The target is a bacterial EAL domain-containing protein from Pseudomonadota.

Target sequence: MSMAFQPIVDNAKHQIYAYEALVRGPKEEPAGFILNQINDRNRYFFDQAARVTAIRLAAELGLSSSDCQTMLSINFMPNAIYNPKTCIRATIEAAKLYHFDLNRLIFEVAEAEKIVDRNHLMNIIDVYRYHGFTIAL

Starting nanobody, numbered sequentially along the chain: QVQLVESGGGLVQSGDSLRLSCTASGRLSSYFMMGWYRQAPGKRRELVADIFGFGITNYADSVKGRFTISRDNTKDTVYLQMNSLKPEDTAVYYCNAISGDDDRMYWGKGTQVTVSS

Here is the predicted structure of the unmutated complex.
């Protein structure tokens, strides 16, 4: 699994505000190559692996530098999360490993996700915001 | 608790091959991600290769075509086959895994690989 990074522009400032990490196959195949392999049994594993991979690759491109203010947007799957407090552990450890400030991480609900339980989503948002993450809906 | 035990490091000459093994406690199917990192003196730890729970593999550009990551679920072991070794491959090699049981990242103690000219 790899990532492509798409700029998100602040239209008012004409500046790059964030990069969105978009999943790709290991040979840069389109997202469908990976997403078509996701099922109910592996969805949580994929979601966790995608977060760690996005942080690593962004850091390797220089986004983790203390001089950089640009955000990293990571797509995630709220319906795959059973315990929001535990699901961020590997994310926090990856950010520490690559010196990526947690306040520069945006978690965005993946476009394909249909939210089934809004109370569960709000609990995820509260937990993630408590740890310094930004949530985008 | 996850335990990762590396083996297979050593001193070899340039052009030689070496095979690293990482044996995990518990079943390999429980891990989101397993892989190999390396750290040379004065350098940051870098990814060498990883393998996901559904079998997709990735490699650092510096090792593509020379190194192969694989797994044996019957032995709960991940392998790194290292061919055409170069002096710049000299490092401590660490096994890494992310557990689906507790969502934590685990590291082995590392195994030294030294490639002489």
């Amino acid at each position: 699994m790899s990532m492509a990074f798409q700029p998100i522009v602040d239209n008012a400032k004409h500046q790059i505000y964030a990069y969105e990490a978009l999943v790709r196959g290991p040979k840069e195949e389109p997202a469908g190559f990976i997403l078509n392999q996701i099922n109910d049994r592996n969805r949580y594993f994929f979601d966790q692996a995608a977060r760690v991979t996005a942080i690593r690759l962004a850091a390797e491109l220089g986004l983790s530098s203390s001089d950089c203010q640009t955000m990293l947007s990571i797509n995630f799957m709220p319906n795959a999360i059973y315990n929001p407090k535990t699901c961020i552990r590997a994310t926090i450890e990856a950010a520490k490993l690559y010196h990526f400030d947690l306040n520069r991480l945006i978690f965005e609900v993946a476009e394909a996700e249909k939210i089934v339980d809004r109370n569960h989503l709000m609990n995820i948002i509260d937990v993630y915001r408590y740890h310094g993450f930004t949530i985008a809906l | 608790q996850v335990q990762l035990v590396e083996s297979g490091g050593g001193l070899v000459q340039s052009g030689d091959s070496l095979r690293l093994s990482c044996t995990a406690s518990g079943r390999l199917s429980s891990y989101f991600m397993m892989g190999w990192y390396r750290q040379a003196p004065g350098k940051r730890r870098e990814l060498v290769a990883d393998i996901f729970g559904f079998g997709i593999t990735n490699y650092a550009d510096s090792v593509k075509g020379r190194f192969t990551i694989s797994r044996d679920n019957t032995k709960d072991t991940v392998y790194l086959q290292m061919n055409s070794l170069k002096p710049e491959d000299t490092a401590v090699y660490y096994c890494n895994a992310i557990s689906g049981d507790d969502d934590r990242m685990y590291w082995g103690k590392g195994t030294q690989v030294t490639v002489s000219s």

All structures and effects on binding described here are computed, and none has been measured.

The first mutant, M33I/F54Q, is a poorer predicted binder than the starting design. In CDR1, Met33 rests against target Val52, whereas isoleucine meets target Ala49. In CDR2, Phe54 lies against target Phe46, but glutamine finds no lasting partner. Although binder Phe52 picks up target Phe45 and Phe46, this apparently fails to compensate. The starting design remains the running best.

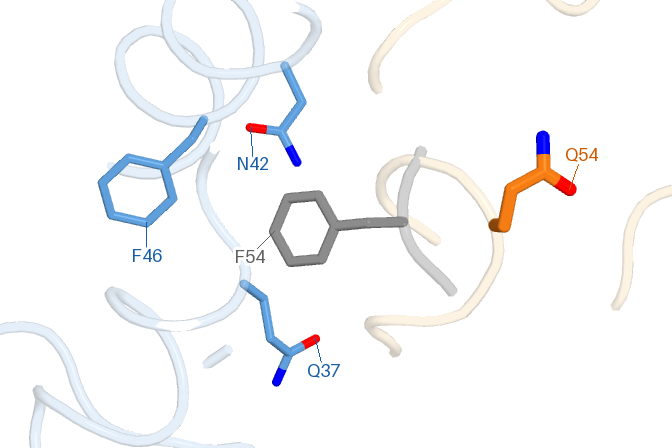
F54Q near target Gln37, Asn42 and Phe46, with the old side chain gray, the new one orange and target residues blue. Throughout, dashed lines are the polar contacts of just the one model drawn; a bond that most other predictions lack is treated as absent in the text.

D102S/R104L, in CDR3, is computed to be highly unfavorable. Originally, the Asp102 backbone hydrogen-bonds to target Arg89, and binder Arg104 lies against that same arginine despite their like charges. The mutant cannot be placed reliably on the target, so its contacts offer no explanation.

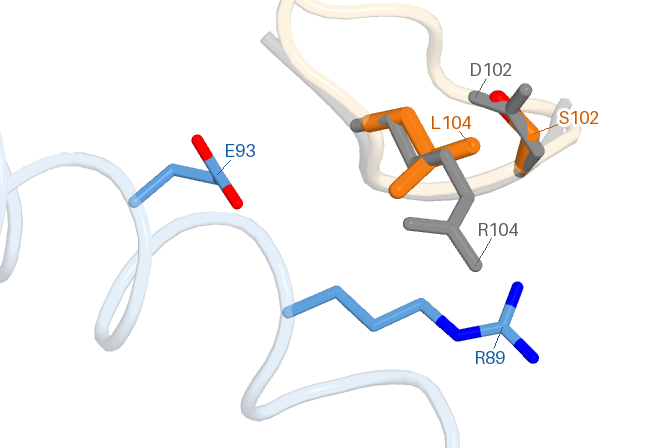
D102S/R104L near target Arg89 and Glu93.

With R104T alone, the modelled interaction gets much weaker, and the binding geometry becomes uncertain. Removing a positive charge beside target Arg89 might seem helpful, but arginines can stack their flat guanidinium groups. The packing of the long side chain may outweigh the repulsion.

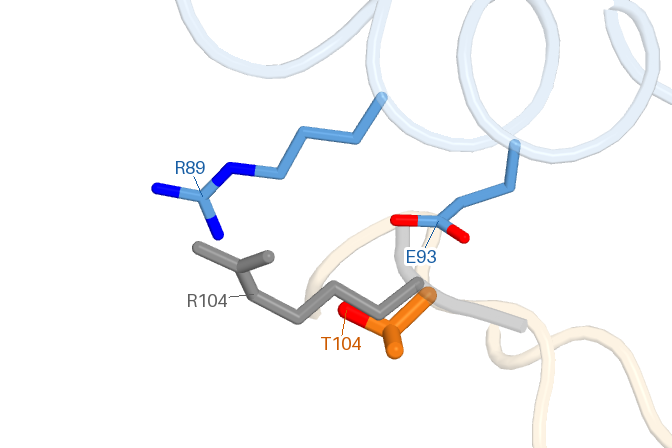
R104T near target Arg89 and Glu93.

I98N is expected to hurt badly. In the running best, Ile98 of CDR3 makes a hydrophobic contact with target Val52. No dependable complex emerges for the mutant, but a polar amide would plausibly shed water here without gaining a hydrogen bond in return.

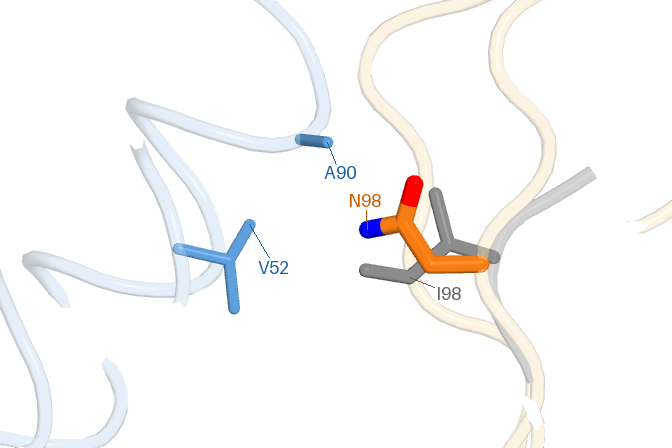
I98N overlaid on the earlier design's pose, near target Val52 and Ala90.

R104D/M105K gives a far poorer predicted binder. The charges look complementary, since binder Arg104 adjoins target Arg89 and binder Met105 touches target Glu93. Yet the mutant has no well-defined placement, so neither salt bridge can be assumed. Matching charges may be a poor substitute for the original packing.

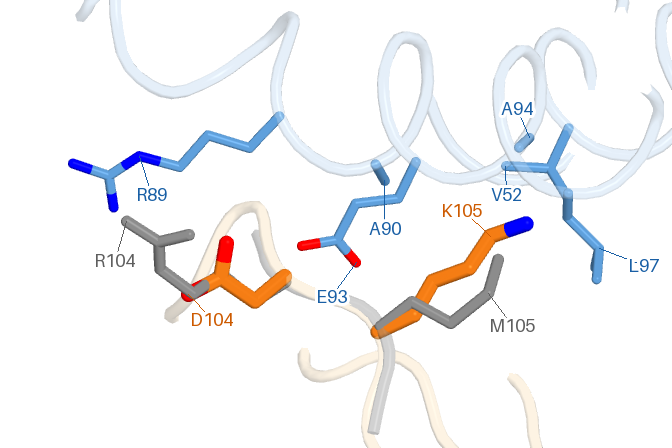
R104D/M105K overlaid on the earlier design's pose, near target Arg89, Glu93 and Leu97.

The CDR2 mutation I56R is computed to be strongly unfavorable. Isoleucine sits against target Met1 and Pro26, both nonpolar loop residues. A long, charged side chain probably suits this patch poorly, though the mutant's position is too uncertain to show how.

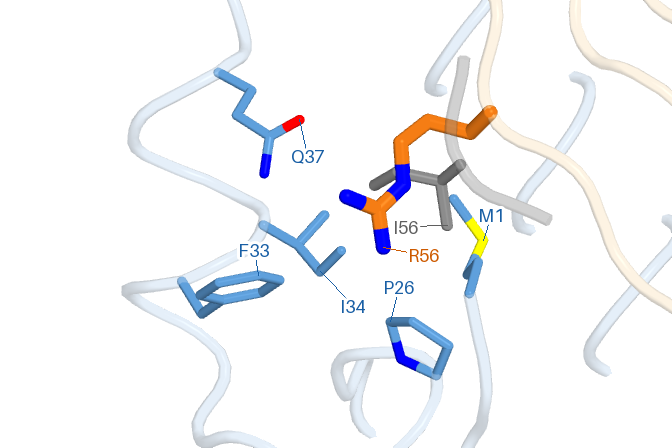
I56R near target Met1, Pro26, Phe33 and Ile34.

For I56L/M105R, the modelled interaction gets weaker. Leucine changes the branching beside target Met1 and Pro26, while arginine replaces the methionine that meets target Glu93. With no trustworthy arrangement for the mutant, and neither mutation tried alone, the cause stays open.

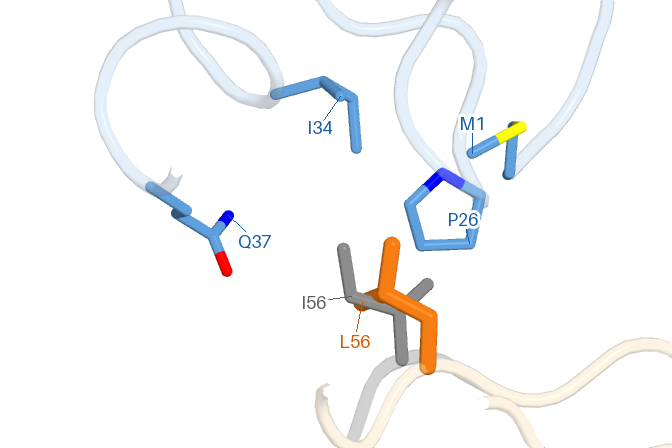
I56L near target Met1, Pro26 and Ile34.

M105F is a better predicted binder and becomes the running best. Where methionine touches only target Glu93, phenylalanine reaches the helical residues Val52, Ala90, Glu93 and Ala94, and its backbone hydrogen-bonds to Glu93. Binder Met33 also gains target Ala49, while binder Asp103 loses a hydrogen bond to target Thr86. The ring likely fills space over the small alanines, suggesting that this site rewards nonpolar bulk.

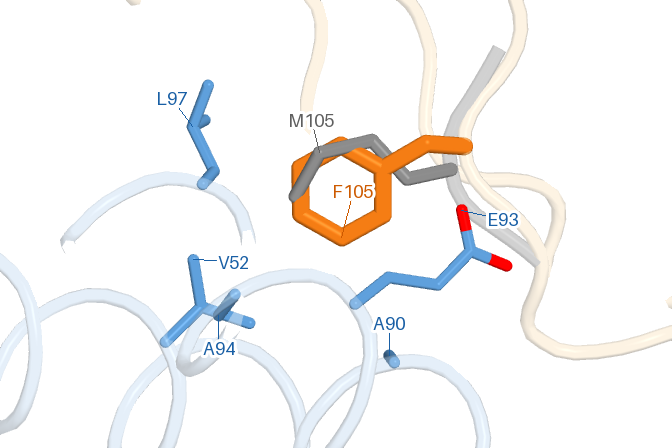
M105F near target Val52, Ala90, Glu93 and Ala94.

Adding S29D/D103N is computed to be favorable, and both mutations are carried forward. CDR1 position 29 only grazes target Phe45, before and after. In CDR3, Asn103 preserves the aspartate's contacts with the target: a hydrogen bond to Tyr44, packing against Tyr44 and Thr86, and a backbone-to-backbone bond with Ala90. It adds a hydrogen bond to target Gln48, perhaps because an amide can donate as well as accept. Binder Phe54 also gains target Asn42. Neither mutation can be credited alone.

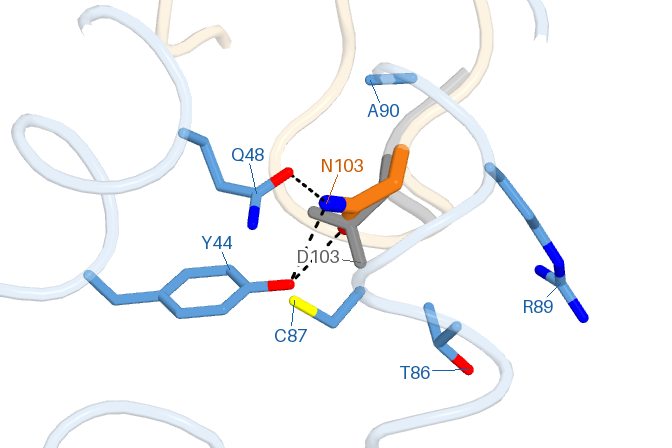
D103N near target Tyr44, Gln48, Thr86 and Ala90.

I56S leaves predicted binding about the same and is not kept. Isoleucine here touches target Met1, Pro26 and Ile34. Serine retains only Met1 but hydrogen-bonds to its backbone, while binder Phe54 trades target Asn42 for Met1. The new bond may offset the lost packing, an exchange that arginine apparently cannot make.

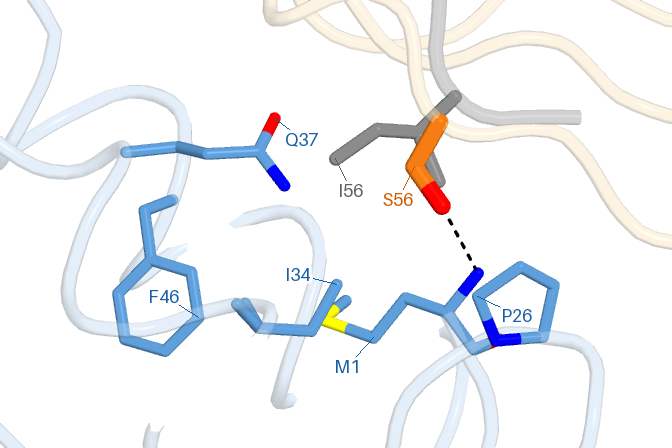
I56S near target Met1, Pro26 and Ile34.

Y31E/F32W, in CDR1, is expected to hurt severely. Binder Phe32 nestles among target Phe45, Gln48, Ala49 and Ala90, whereas tryptophan merely brushes Phe45. Position 31 stays peripheral with either side chain. The larger indole probably fails to fit, although the glutamate may contribute to the loss.

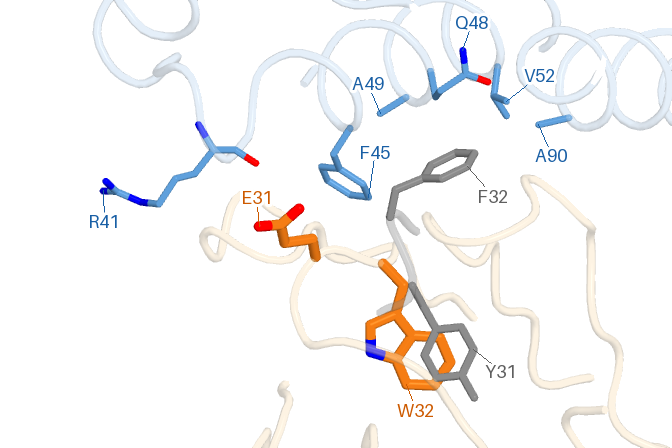
Y31E/F32W near target Arg41, Phe45, Gln48 and Ala49.

With F32L/G53P, the modelled interaction gets far weaker. Leucine keeps target Phe45 and Gln48 but loses Ala49 and Ala90. In CDR2, proline reaches target Phe45, where glycine had no consistent contact. Leucine may underfill the site, or proline may strain its loop.

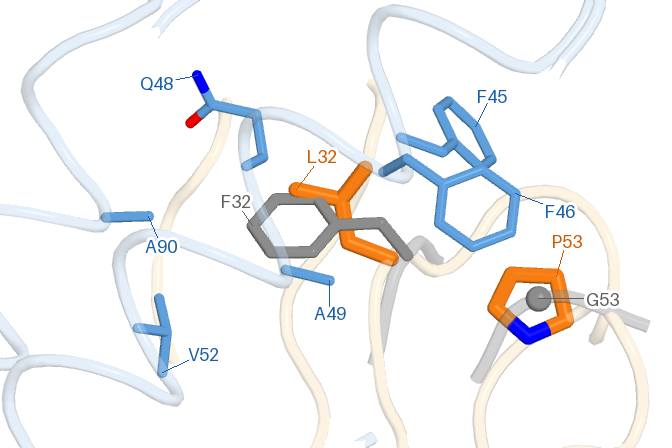
F32L/G53P near target Phe45, Gln48, Ala49 and Ala90.

N103G is computed to be roughly neutral, so the running best keeps asparagine. Glycine gives up the contacts with target Tyr44, Gln48 and Thr86 but preserves the backbone bond to Ala90, and binder Phe32 gains target Val52. The side-chain hydrogen bonds thus seem dispensable, which cautions against crediting them for the gain from S29D/D103N.

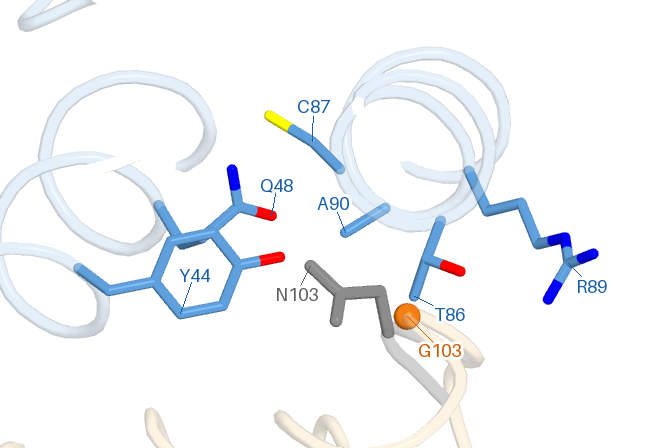
N103G near target Tyr44, Gln48, Thr86 and Ala90.

Y31F/G53F is expected to help, and this mutant becomes the running best. Position 31 still only skims target Phe45, but Phe53 now lies against target Asn42, Phe45 and Phe46. Its neighbors adjust: binder Phe54 exchanges target Asn42 for Ile34, and binder Ile56 exchanges target Met1 for Phe33. The new aromatic cluster is the likelier source of the gain, though G53F is not tried alone.

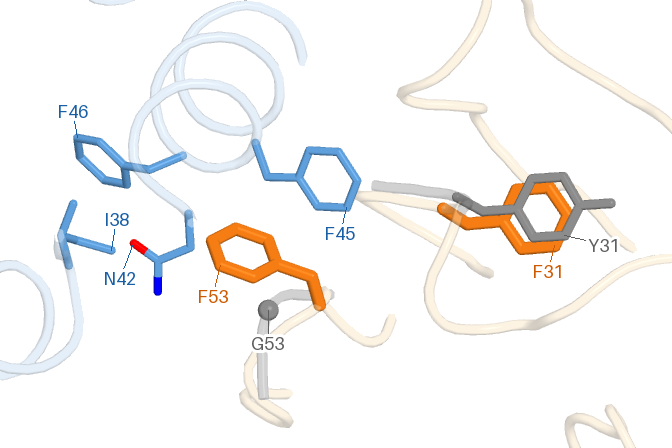
Y31F/G53F near target Asn42, Phe45 and Phe46.

F31Y/N103I is a much poorer predicted binder. The restored tyrosine makes no stable contact, and isoleucine loses target Tyr44, Thr86 and even the backbone bond to Ala90. Binder Phe52 and Asn58 also lose packing against target Ala49 and Met1, respectively. Since glycine is tolerated at 103 and earlier designs carry Tyr31, the bulky, beta-branched isoleucine probably displaces the loop.

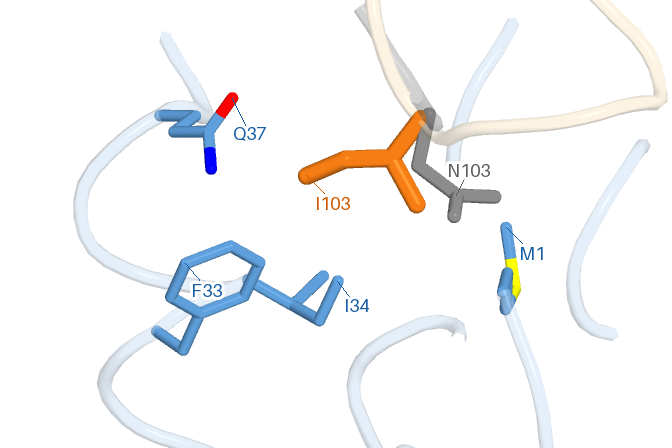
N103I with the old binder overlaid on the new pose, showing target Met1, Phe33, Ile34 and Gln37.

The best design overall is S29D/Y31F/G53F/D103N/M105F, a far better predicted binder than the start, with a confidently modelled interface.

Final sequence: QVQLVESGGGLVQSGDSLRLSCTASGRLDSFFMMGWYRQAPGKRRELVADIFFFGITNYADSVKGRFTISRDNTKDTVYLQMNSLKPEDTAVYYCNAISGDDNRFYWGKGTQVTVSS

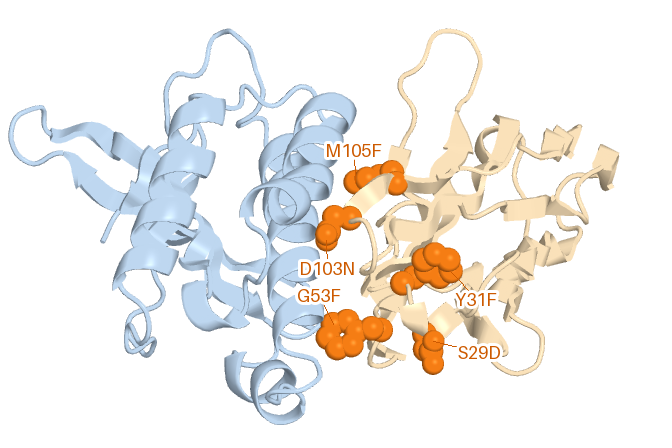
The final complex, with the target pale blue, the binder pale orange and the mutated side chains as orange spheres.

Against this target, the predictions favor well-fitted hydrophobic side chains, particularly phenylalanine at three binder positions: 105 over target Ala90, Glu93 and Ala94; 32 against target Phe45, Gln48 and Ala49; and 53 beside target Phe45 and Phe46. Of these, only 105 is supported by a single mutation. They also favor keeping Ile98 on target Val52 and Arg104 on target Arg89. Position 103 seems to need a compact residue that preserves the backbone bond to target Ala90, while 56 accepts isoleucine or serine. Unvaried binder residues add support, including Tyr37 and Trp107 on target Leu97, and Asp50 in a salt bridge with target Arg56.

The predictions disfavor asparagine at 98, arginine at 56 and replacing Arg104 merely because a like charge lies nearby. Paired mutations also argue, less directly, against resizing Phe32, placing isoleucine at 103 or putting a positive charge at 105.